Substitutions in a minibinder against a TrkA-N domain-containing protein

The target is a TrkA-N domain-containing protein from Myxococcota.

Target sequence: MAQSRYLIIGLGRFGAALAESLAEQGAEVIAVDRDMAMVDAVKQKVAYAIELDATDPQALLSIDPLKCRAAIVAIGENFEATVLTLAALKEVGVRDIVARSRSARESRILQAVGATQVIELEYEMGRTFGKRLIGGAEAQPALGQALKA

Starting minibinder sequence: DRKLRILQRIKFEGGKLIADVKIYDAEDPDLALRFKIVNDPEGNMTVEYLPEPYAHLLSPGDVEAYKRVLEKVFASLEVVKAWLAQ

Co-folded model of the target and the binder:
């Protein structure tokens, strides 16, 4: 049975939630972080939980990244690691690279390095949340419950 | 059929890629096989079992299924494929 496989690098709150969400929807997830504690936290929720330094292209090759539908660089606070990881992904030939960004300036840099998509996470969540507060309340039961307090 | 998960630790030391790979049943994580894989700078790769206390409870068919998961993870590594073919 063919499944979409996704590579998630960086397992902070966003990356772990993304990995869990994709796995719950039937995707095959490879969840990666250099910190074993972060890997341990998601290991029961994904097909593959891997402690790995994703800035190293040789280490990336060992997990067969070219079979992934996309790689998502979800590193939150370390822009240098984000850039180095993106460069390593490009070096090994990954084509679909989505990168987390904190600003328009970071987005331009990440696109120049090779990201095919960039998500300005905080900006986009704010826009999406505002739309859900007004227009899409039936699609967000947890938020609707909190607002009814 | 078992839903299998993979926990790995991969590091690069002294020009060698070293992987500690645990493949386990999502419903019963003690039903696991564990492997150490070392790939040296010359491209030689070794694979060995690491101890798991309940590995003997896996049927031969389960063991083959676990080994095929390992093969898929390291499909680019010819030594893993050759080892699994034995």
């Amino acid at each position: 049975m063919a499944q979409s496989r996704y590579l998630i690098i960086g397992l902070g709150r966003f990356g772990a939630a993304l990995a869990e969400s994709l796995a719950e929807q039937g995707a095959e997830v490879i969840a990666v972080d250099r910190d074993m504690a972060m890997v341990d936290a998601v290991k029961q929720k994904v097909a593959y939980a891997i402690e790995l330094d994703a800035t190293d292209p040789q280490a990336l090759l060992s997990i067969d990244p070219l079979k992934c539908r996309a790689a998502i660089v979800a590193i939150g606070e370390n822009f240098e690691a984000t850039v180095l990881t993106l460069a390593a992904l490009k070096e090994v030939g990954v084509r679909d690279i989505v990168a987390r960004s904190r600003s328009a300036r970071e987005s331009r840099i990440l696109q120049a390095v090779g990201a095919t998509q960039v998500i300005e996470l905080e900006y986009e969540m704010g826009r999406t949340f505002g739309k859900r507060l007004i227009g899409g309340a039936e699609a967000q039961p947890a938020l609707g419950q909190a607002l009814k307090a | 059929d078992r839903k299998l998960r993979i926990l790995q630790r991969i590091k690069f030391e002294g020009g060698k890629l070293i992987a500690d790979v645990k493949i386990y049943d999502a419903e019963d994580p003690d039903l696991a096989l564990r492997f150490k894989i070392v790939n040296d700078p010359e491209g030689n790769m070794t694979v060995e079992y690491l101890p798991e206390p309940y590995a003997h409870l896996l049927s031969p068919g389960d063991v083959e299924a676990y080994k095929r998961v390992l093969e898929k993870v390291f499909a680019s590594l010819e030594v893993v494929k050759a080892w699994l073919a034995q």

Every structure and binding effect described here is a computational prediction rather than a measurement.

1. Q: L7, on the binder's first strand, rests against target M36, K43 and A49. Is L7K good or bad for predicted binding? A: Bad, by a wide margin against the starting design. No reliable bound arrangement emerges. Lysine probably suits this spot poorly because it brings a positive charge to a largely nonpolar patch, beside the target's own K43.

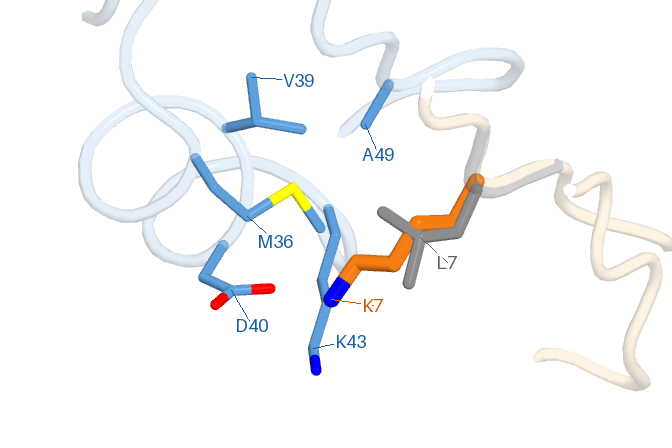
L7K overlaid on the earlier pose, with the old side chain gray, the new one orange and target residues, including M36, K43 and A49, blue. Throughout, dashed lines are the polar contacts of just the one model drawn; the text follows the consensus of the predictions, so the two can differ.

2. Q: Binder L17, on the second strand, only grazes target Q58, A59 and S62, while L7 covers the patch around target M36. Is predicted binding lost with L7A/L17F? A: Yes, it declines sharply, and the binder has no convincing placement. Alanine may be too small to replace leucine's packing, although the phenylalanine could share the blame.

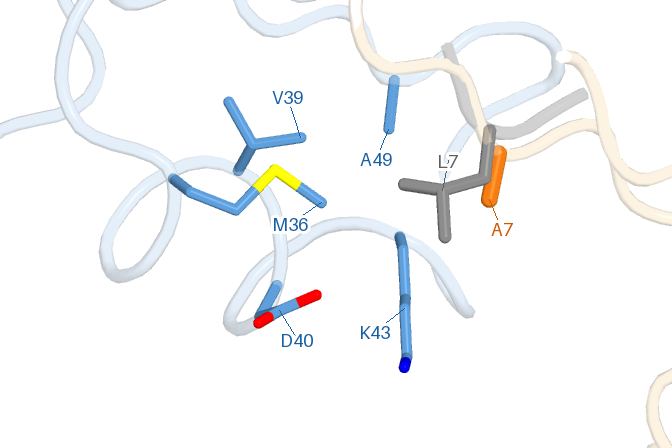
L7A overlaid on the earlier pose, near target M36, K43 and A49.

3. Q: Binder R9 forms a salt bridge with target E51, and L17 lightly touches target Q58, A59 and S62. Is R9S/L17V predicted to favour or disfavour binding? A: It strongly disfavours it, leaving the docking uncertain. Serine has neither arginine's charge nor its reach, so losing the salt bridge is a plausible cause, though the valine's effect cannot be separated out.

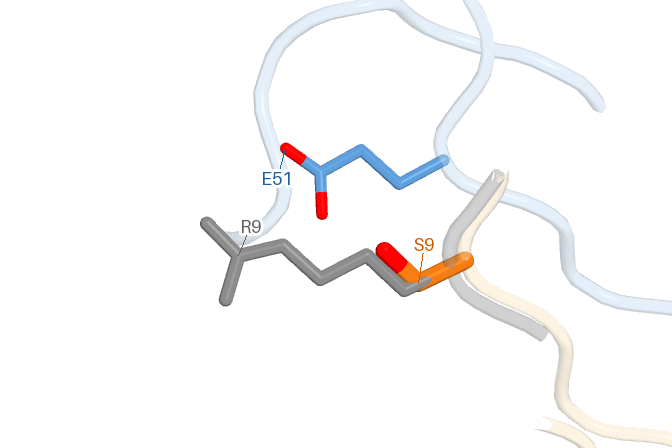
R9S overlaid on the earlier pose, beside target E51.

4. Q: Binder R5 hydrogen-bonds to the backbone of target Q44 and V46 and lies against Q44 and K45. How does R5I change predicted affinity? A: It probably lowers it greatly. No dependable complex is modelled. Isoleucine's side chain cannot donate hydrogen bonds, which suggests that arginine's polar grip matters at this end of the strand.

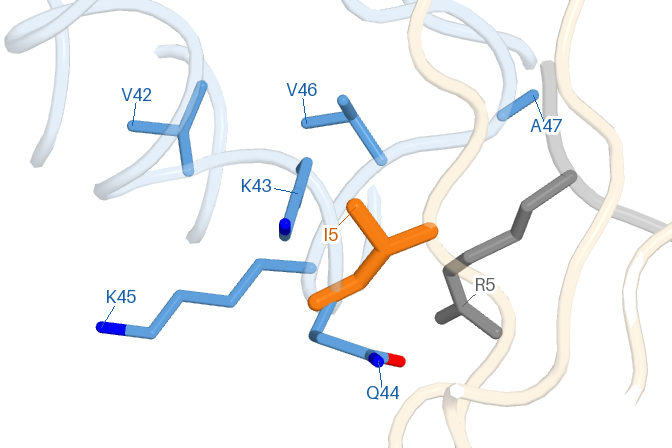
R5I overlaid on the earlier pose, near target Q44, K45 and V46.

5. Q: Binder I10 nestles against target I50 and L52 and pairs backbone to backbone with E51, while K72, on the binder's helix, skims target D64. What is the expected binding outcome of I10Y/K72L? A: Probably much diminished binding, with no trustworthy pose. Tyrosine may be the wrong shape for the space isoleucine fills, and removing a positive charge near target D64 could add to the cost.

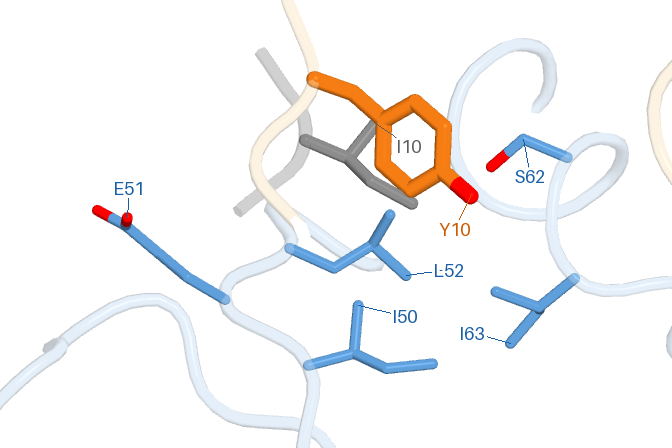
I10Y with target I50, E51, L52, S62 and I63.

6. Q: Binder F12 leans on target Q58, and L77, on the binder's helix, has no lasting target contact. Is F12T/L77I good or bad for predicted binding? A: Good, and this design becomes the incumbent, carrying both substitutions forward. T12 hydrogen-bonds to target D56, while I77 just brushes target S62. A small hydroxyl-bearing residue may suit this polar edge better than an aromatic ring, but neither substitution is tested alone.

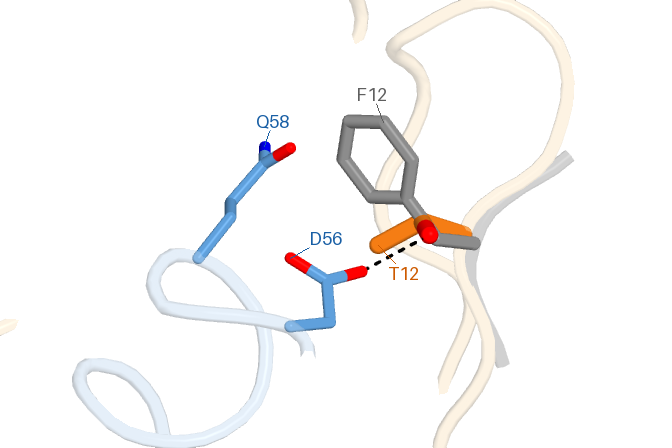
F12T with target D56 and Q58.

7. Q: Binder R5 holds the backbone of target Q44 and V46, and binder F74 sits against target S62. Is predicted binding lost with R5P/F74Y? A: Yes, it falls far below the incumbent's, and the placement becomes unreliable. Proline cannot supply arginine's hydrogen bonds and tends to distort strands. The added hydroxyl at position 74 may also contribute.

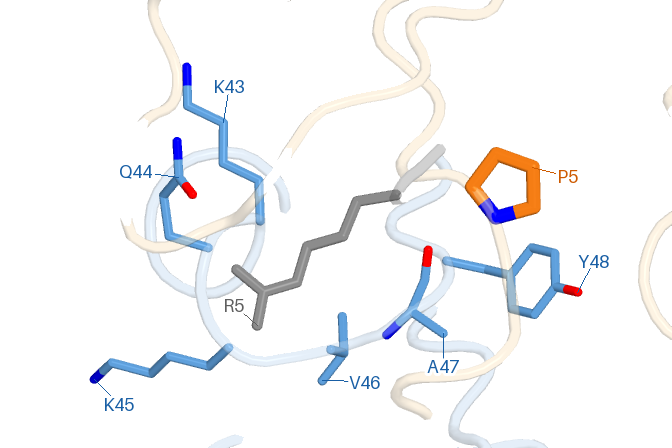
R5P overlaid on the earlier pose, near target Q44, V46 and A47.

8. Q: Binder I10 has its side chain against target I50 and L52. Is I10F predicted to favour or disfavour binding? A: It disfavours it heavily, yielding no credible bound structure. Because this substitution comes alone, it shows that hydrophobicity is not enough here. The site probably prefers isoleucine's compact, branched shape to a broad ring.

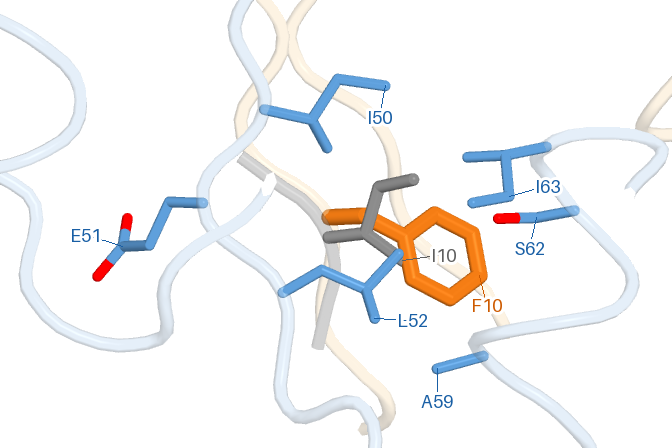
I10F with target I50, L52, A59, S62 and I63.

9. Q: Binder I6 pairs with the backbone of target A47 and A49 and touches Y48, while binder F74 meets target S62. How does I6W/F74I change predicted affinity? A: It probably lowers it substantially, and the binder finds no clear seat. Tryptophan could crowd the paired strands, or the smaller residue at 74 could loosen packing around the helix.

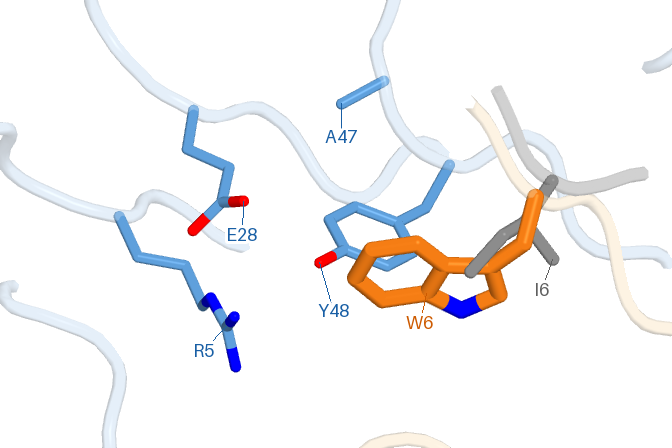
I6W overlaid on the earlier pose, near target E28, A47 and Y48.

10. Q: Binder I10 contacts target I50 and L52, and binder S76 hydrogen-bonds to the backbone of target L61. What is the expected binding outcome of I10L/S76D? A: Probably far weaker binding, without a well-defined complex. Leucine branches differently from isoleucine and may fit less well, while aspartate cannot normally donate a side-chain hydrogen bond as serine does. Either could account for the drop.

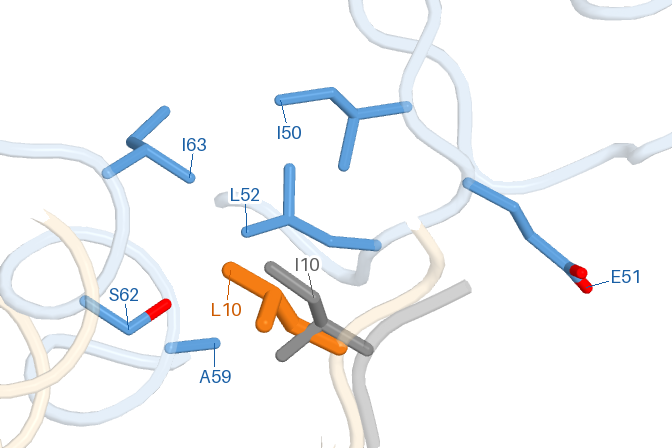
I10L overlaid on the earlier pose, near target I50, L52 and I63.

11. Q: In the incumbent, R9 lies against target M36 and pairs its charge with E51, while I77 scarcely reaches target S62. Is R9N/I77Y good or bad for predicted binding? A: Very bad, and the docking is unresolved. Short, neutral asparagine cannot keep the salt bridge, a likely cost shared with the earlier serine. The bulky tyrosine is another possible cause.

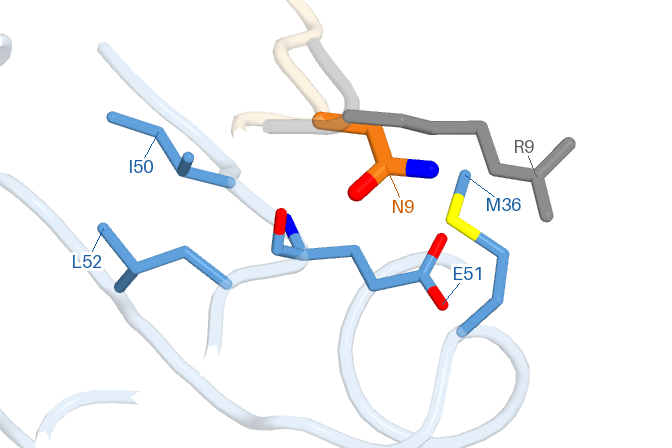
R9N overlaid on the earlier pose, near target M36 and E51.

12. Q: Binder R9 and I10 together engage target M36, I50, E51 and L52. Is predicted binding lost with R9H/I10H? A: Yes, it drops steeply, with no secure placement. Histidine is a polar, mostly uncharged ring, so it probably substitutes poorly for both the charge at position 9 and the branched hydrocarbon at position 10.

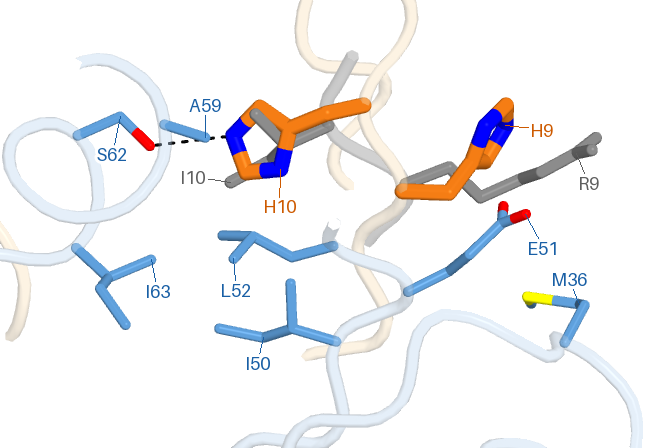
R9H/I10H with target M36, I50, E51 and L52.

13. Q: Binder L4 makes glancing contact with target A47, and binder L17 now rests on target Q58 and S62. Is L4K/L17E predicted to favour or disfavour binding? A: It disfavours it severely, and no believable complex results. Both substitutions replace leucine with a charged residue. Partly burying glutamate at 17 may be the greater penalty, though the pair cannot establish that.

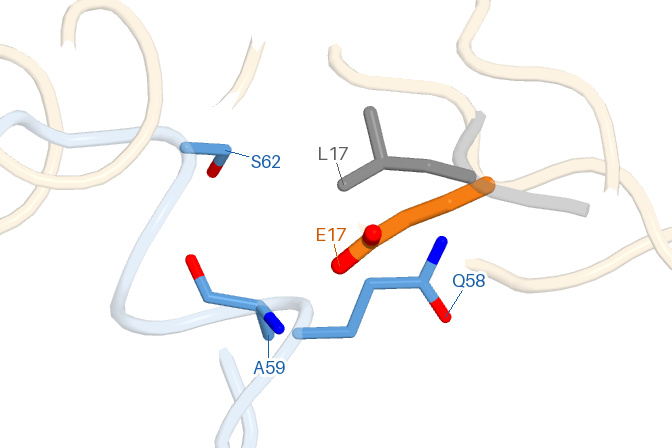
L17E overlaid on the earlier pose, near target Q58, A59 and S62.

14. Q: Y24, on the binder's second strand, hydrogen-bonds to the backbone of target K43. How does Y24F change predicted affinity? A: It probably raises it greatly, and Y24F joins the incumbent. F24 settles against target K43 and Q44. Nearby, the backbone of binder A26 hydrogen-bonds to target Q44, binder P29 meets that same residue, and binder R5 gains packing against target V46. Binder L17 and V73 lose their packing against target Q58 and Y48, respectively. Removing the hydroxyl may let the ring and the following loop sit more snugly, outweighing the lost hydrogen bond.

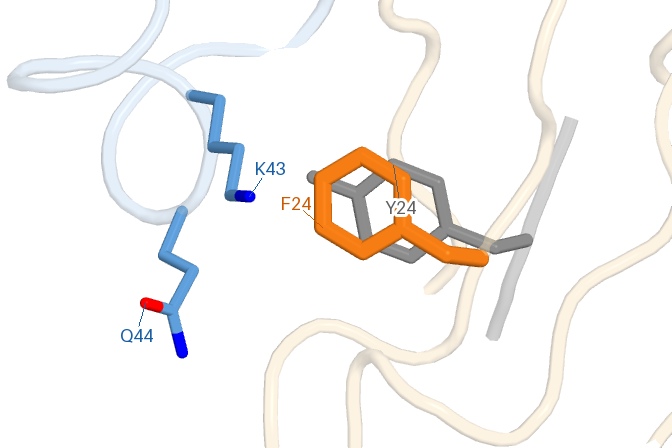
Y24F with target K43 and Q44.

15. Q: Binder R5 still bonds to the backbone of target Q44 and V46, and W83, on the binder's helix, covers target L61. What is the expected binding outcome of R5W/W83A? A: Probably greatly diminished binding. The binder shifts, and W5 lies against target Q44, V46 and A47 without arginine's hydrogen bonds. A83 makes no stable contact, and binder F24 slips off target Q44. Packing at position 5 seems a poor trade for those bonds, but removing the large ring at 83 may matter as much.

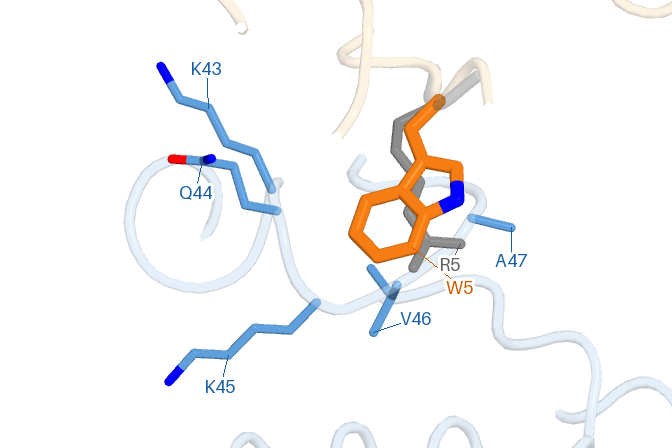
R5W with target Q44, V46 and A47.

16. Q: Binder Q8 pairs with the backbone of target A49 and E51 and touches I50, while D30, in a binder loop, has no regular target contact. Is Q8M/D30R good or bad for predicted binding? A: Bad, though less so than the earlier losses. M8 keeps the same backbone bonds and packing, and R30 does not engage the target, so the contacts leave the decline unexplained.

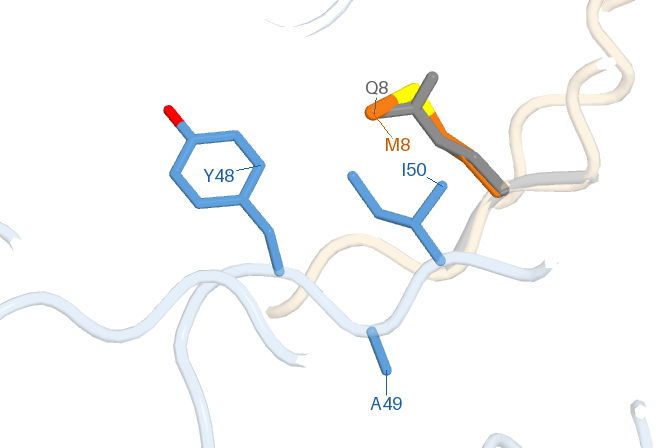
Q8M with target Y48, A49 and I50.

17. Q: N39 and Y49, on the binder's third and fourth strands, make no sustained contact with the target. Is predicted binding lost with N39L/Y49E? A: No, it improves, and both substitutions enter the incumbent. Neither new residue engages the target. Elsewhere, binder I10, L17 and V79 gain packing against target A59, Q58 and D64, respectively, while binder G15 loses a backbone hydrogen bond to target Q58. A small adjustment of the binder's fold is possible, but no direct contact explains the gain or assigns it to either substitution.

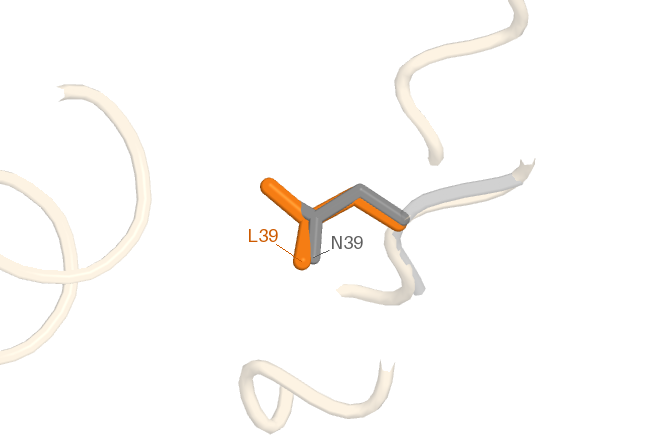
N39L, with no target residue close enough to be drawn.

18. Q: Binder I10 now fits against target I50, L52 and A59, and binder P29 touches target Q44. Is I10R/P29S predicted to favour or disfavour binding? A: It strongly disfavours it, so the incumbent stands. The variant cannot be placed with confidence. Long, charged arginine is probably a poor match for this compact nonpolar site, and serine may also loosen the loop beside target Q44.

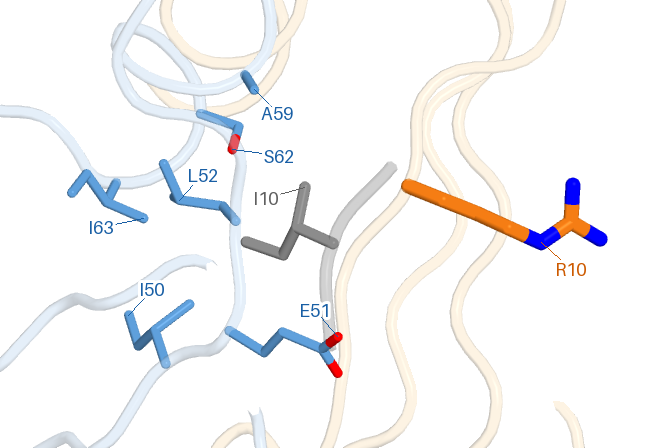
I10R overlaid on the earlier pose, near target I50, L52 and A59.

The best design overall is design 17, which carries F12T/Y24F/N39L/Y49E/L77I and is predicted to bind far better than the start.

Final sequence: DRKLRILQRIKTEGGKLIADVKIFDAEDPDLALRFKIVLDPEGNMTVEELPEPYAHLLSPGDVEAYKRVLEKVFASIEVVKAWLAQ

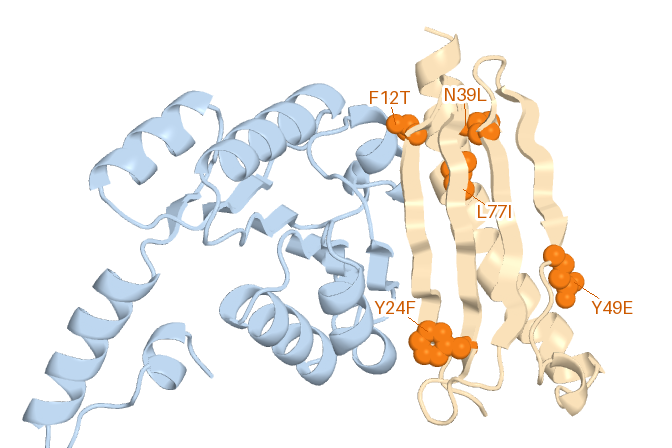
The whole final complex, with the target pale blue, the binder pale orange and side chains that differ from the start as orange spheres.

The predictions favour a binder whose first strand pairs, through the backbone of positions 6, 8 and 10, with target A47, A49 and E51. Along that strand they favour arginine at 5 to reach the backbone of target Q44 and V46, leucine at 7 for the patch around target M36, and isoleucine at 10 against target I50, L52 and A59. Single substitutions support each of these. Isoleucine at 6, glutamine at 8 and arginine at 9, the partner of target E51, also look worth keeping, although that evidence comes from paired changes.

Around the strand, the clearest predicted gain comes from phenylalanine rather than tyrosine at 24, against target K43 and Q44. Threonine at 12, bonded to target D56, is favoured together with isoleucine at 77, as is N39L/Y49E away from the interface. Binder L17 and the helix residues S76, V79, V80 and W83 complete the modelled surface against target Q58 and L61 to D64.

The predictions argue against a positive charge at binder position 7, a bulky ring at 10 and giving up arginine's hydrogen bonds at 5. Less directly, they also caution against breaking the salt bridge at 9, introducing charge at 10, 17 or 76, and shrinking the side chains at 7 or 83.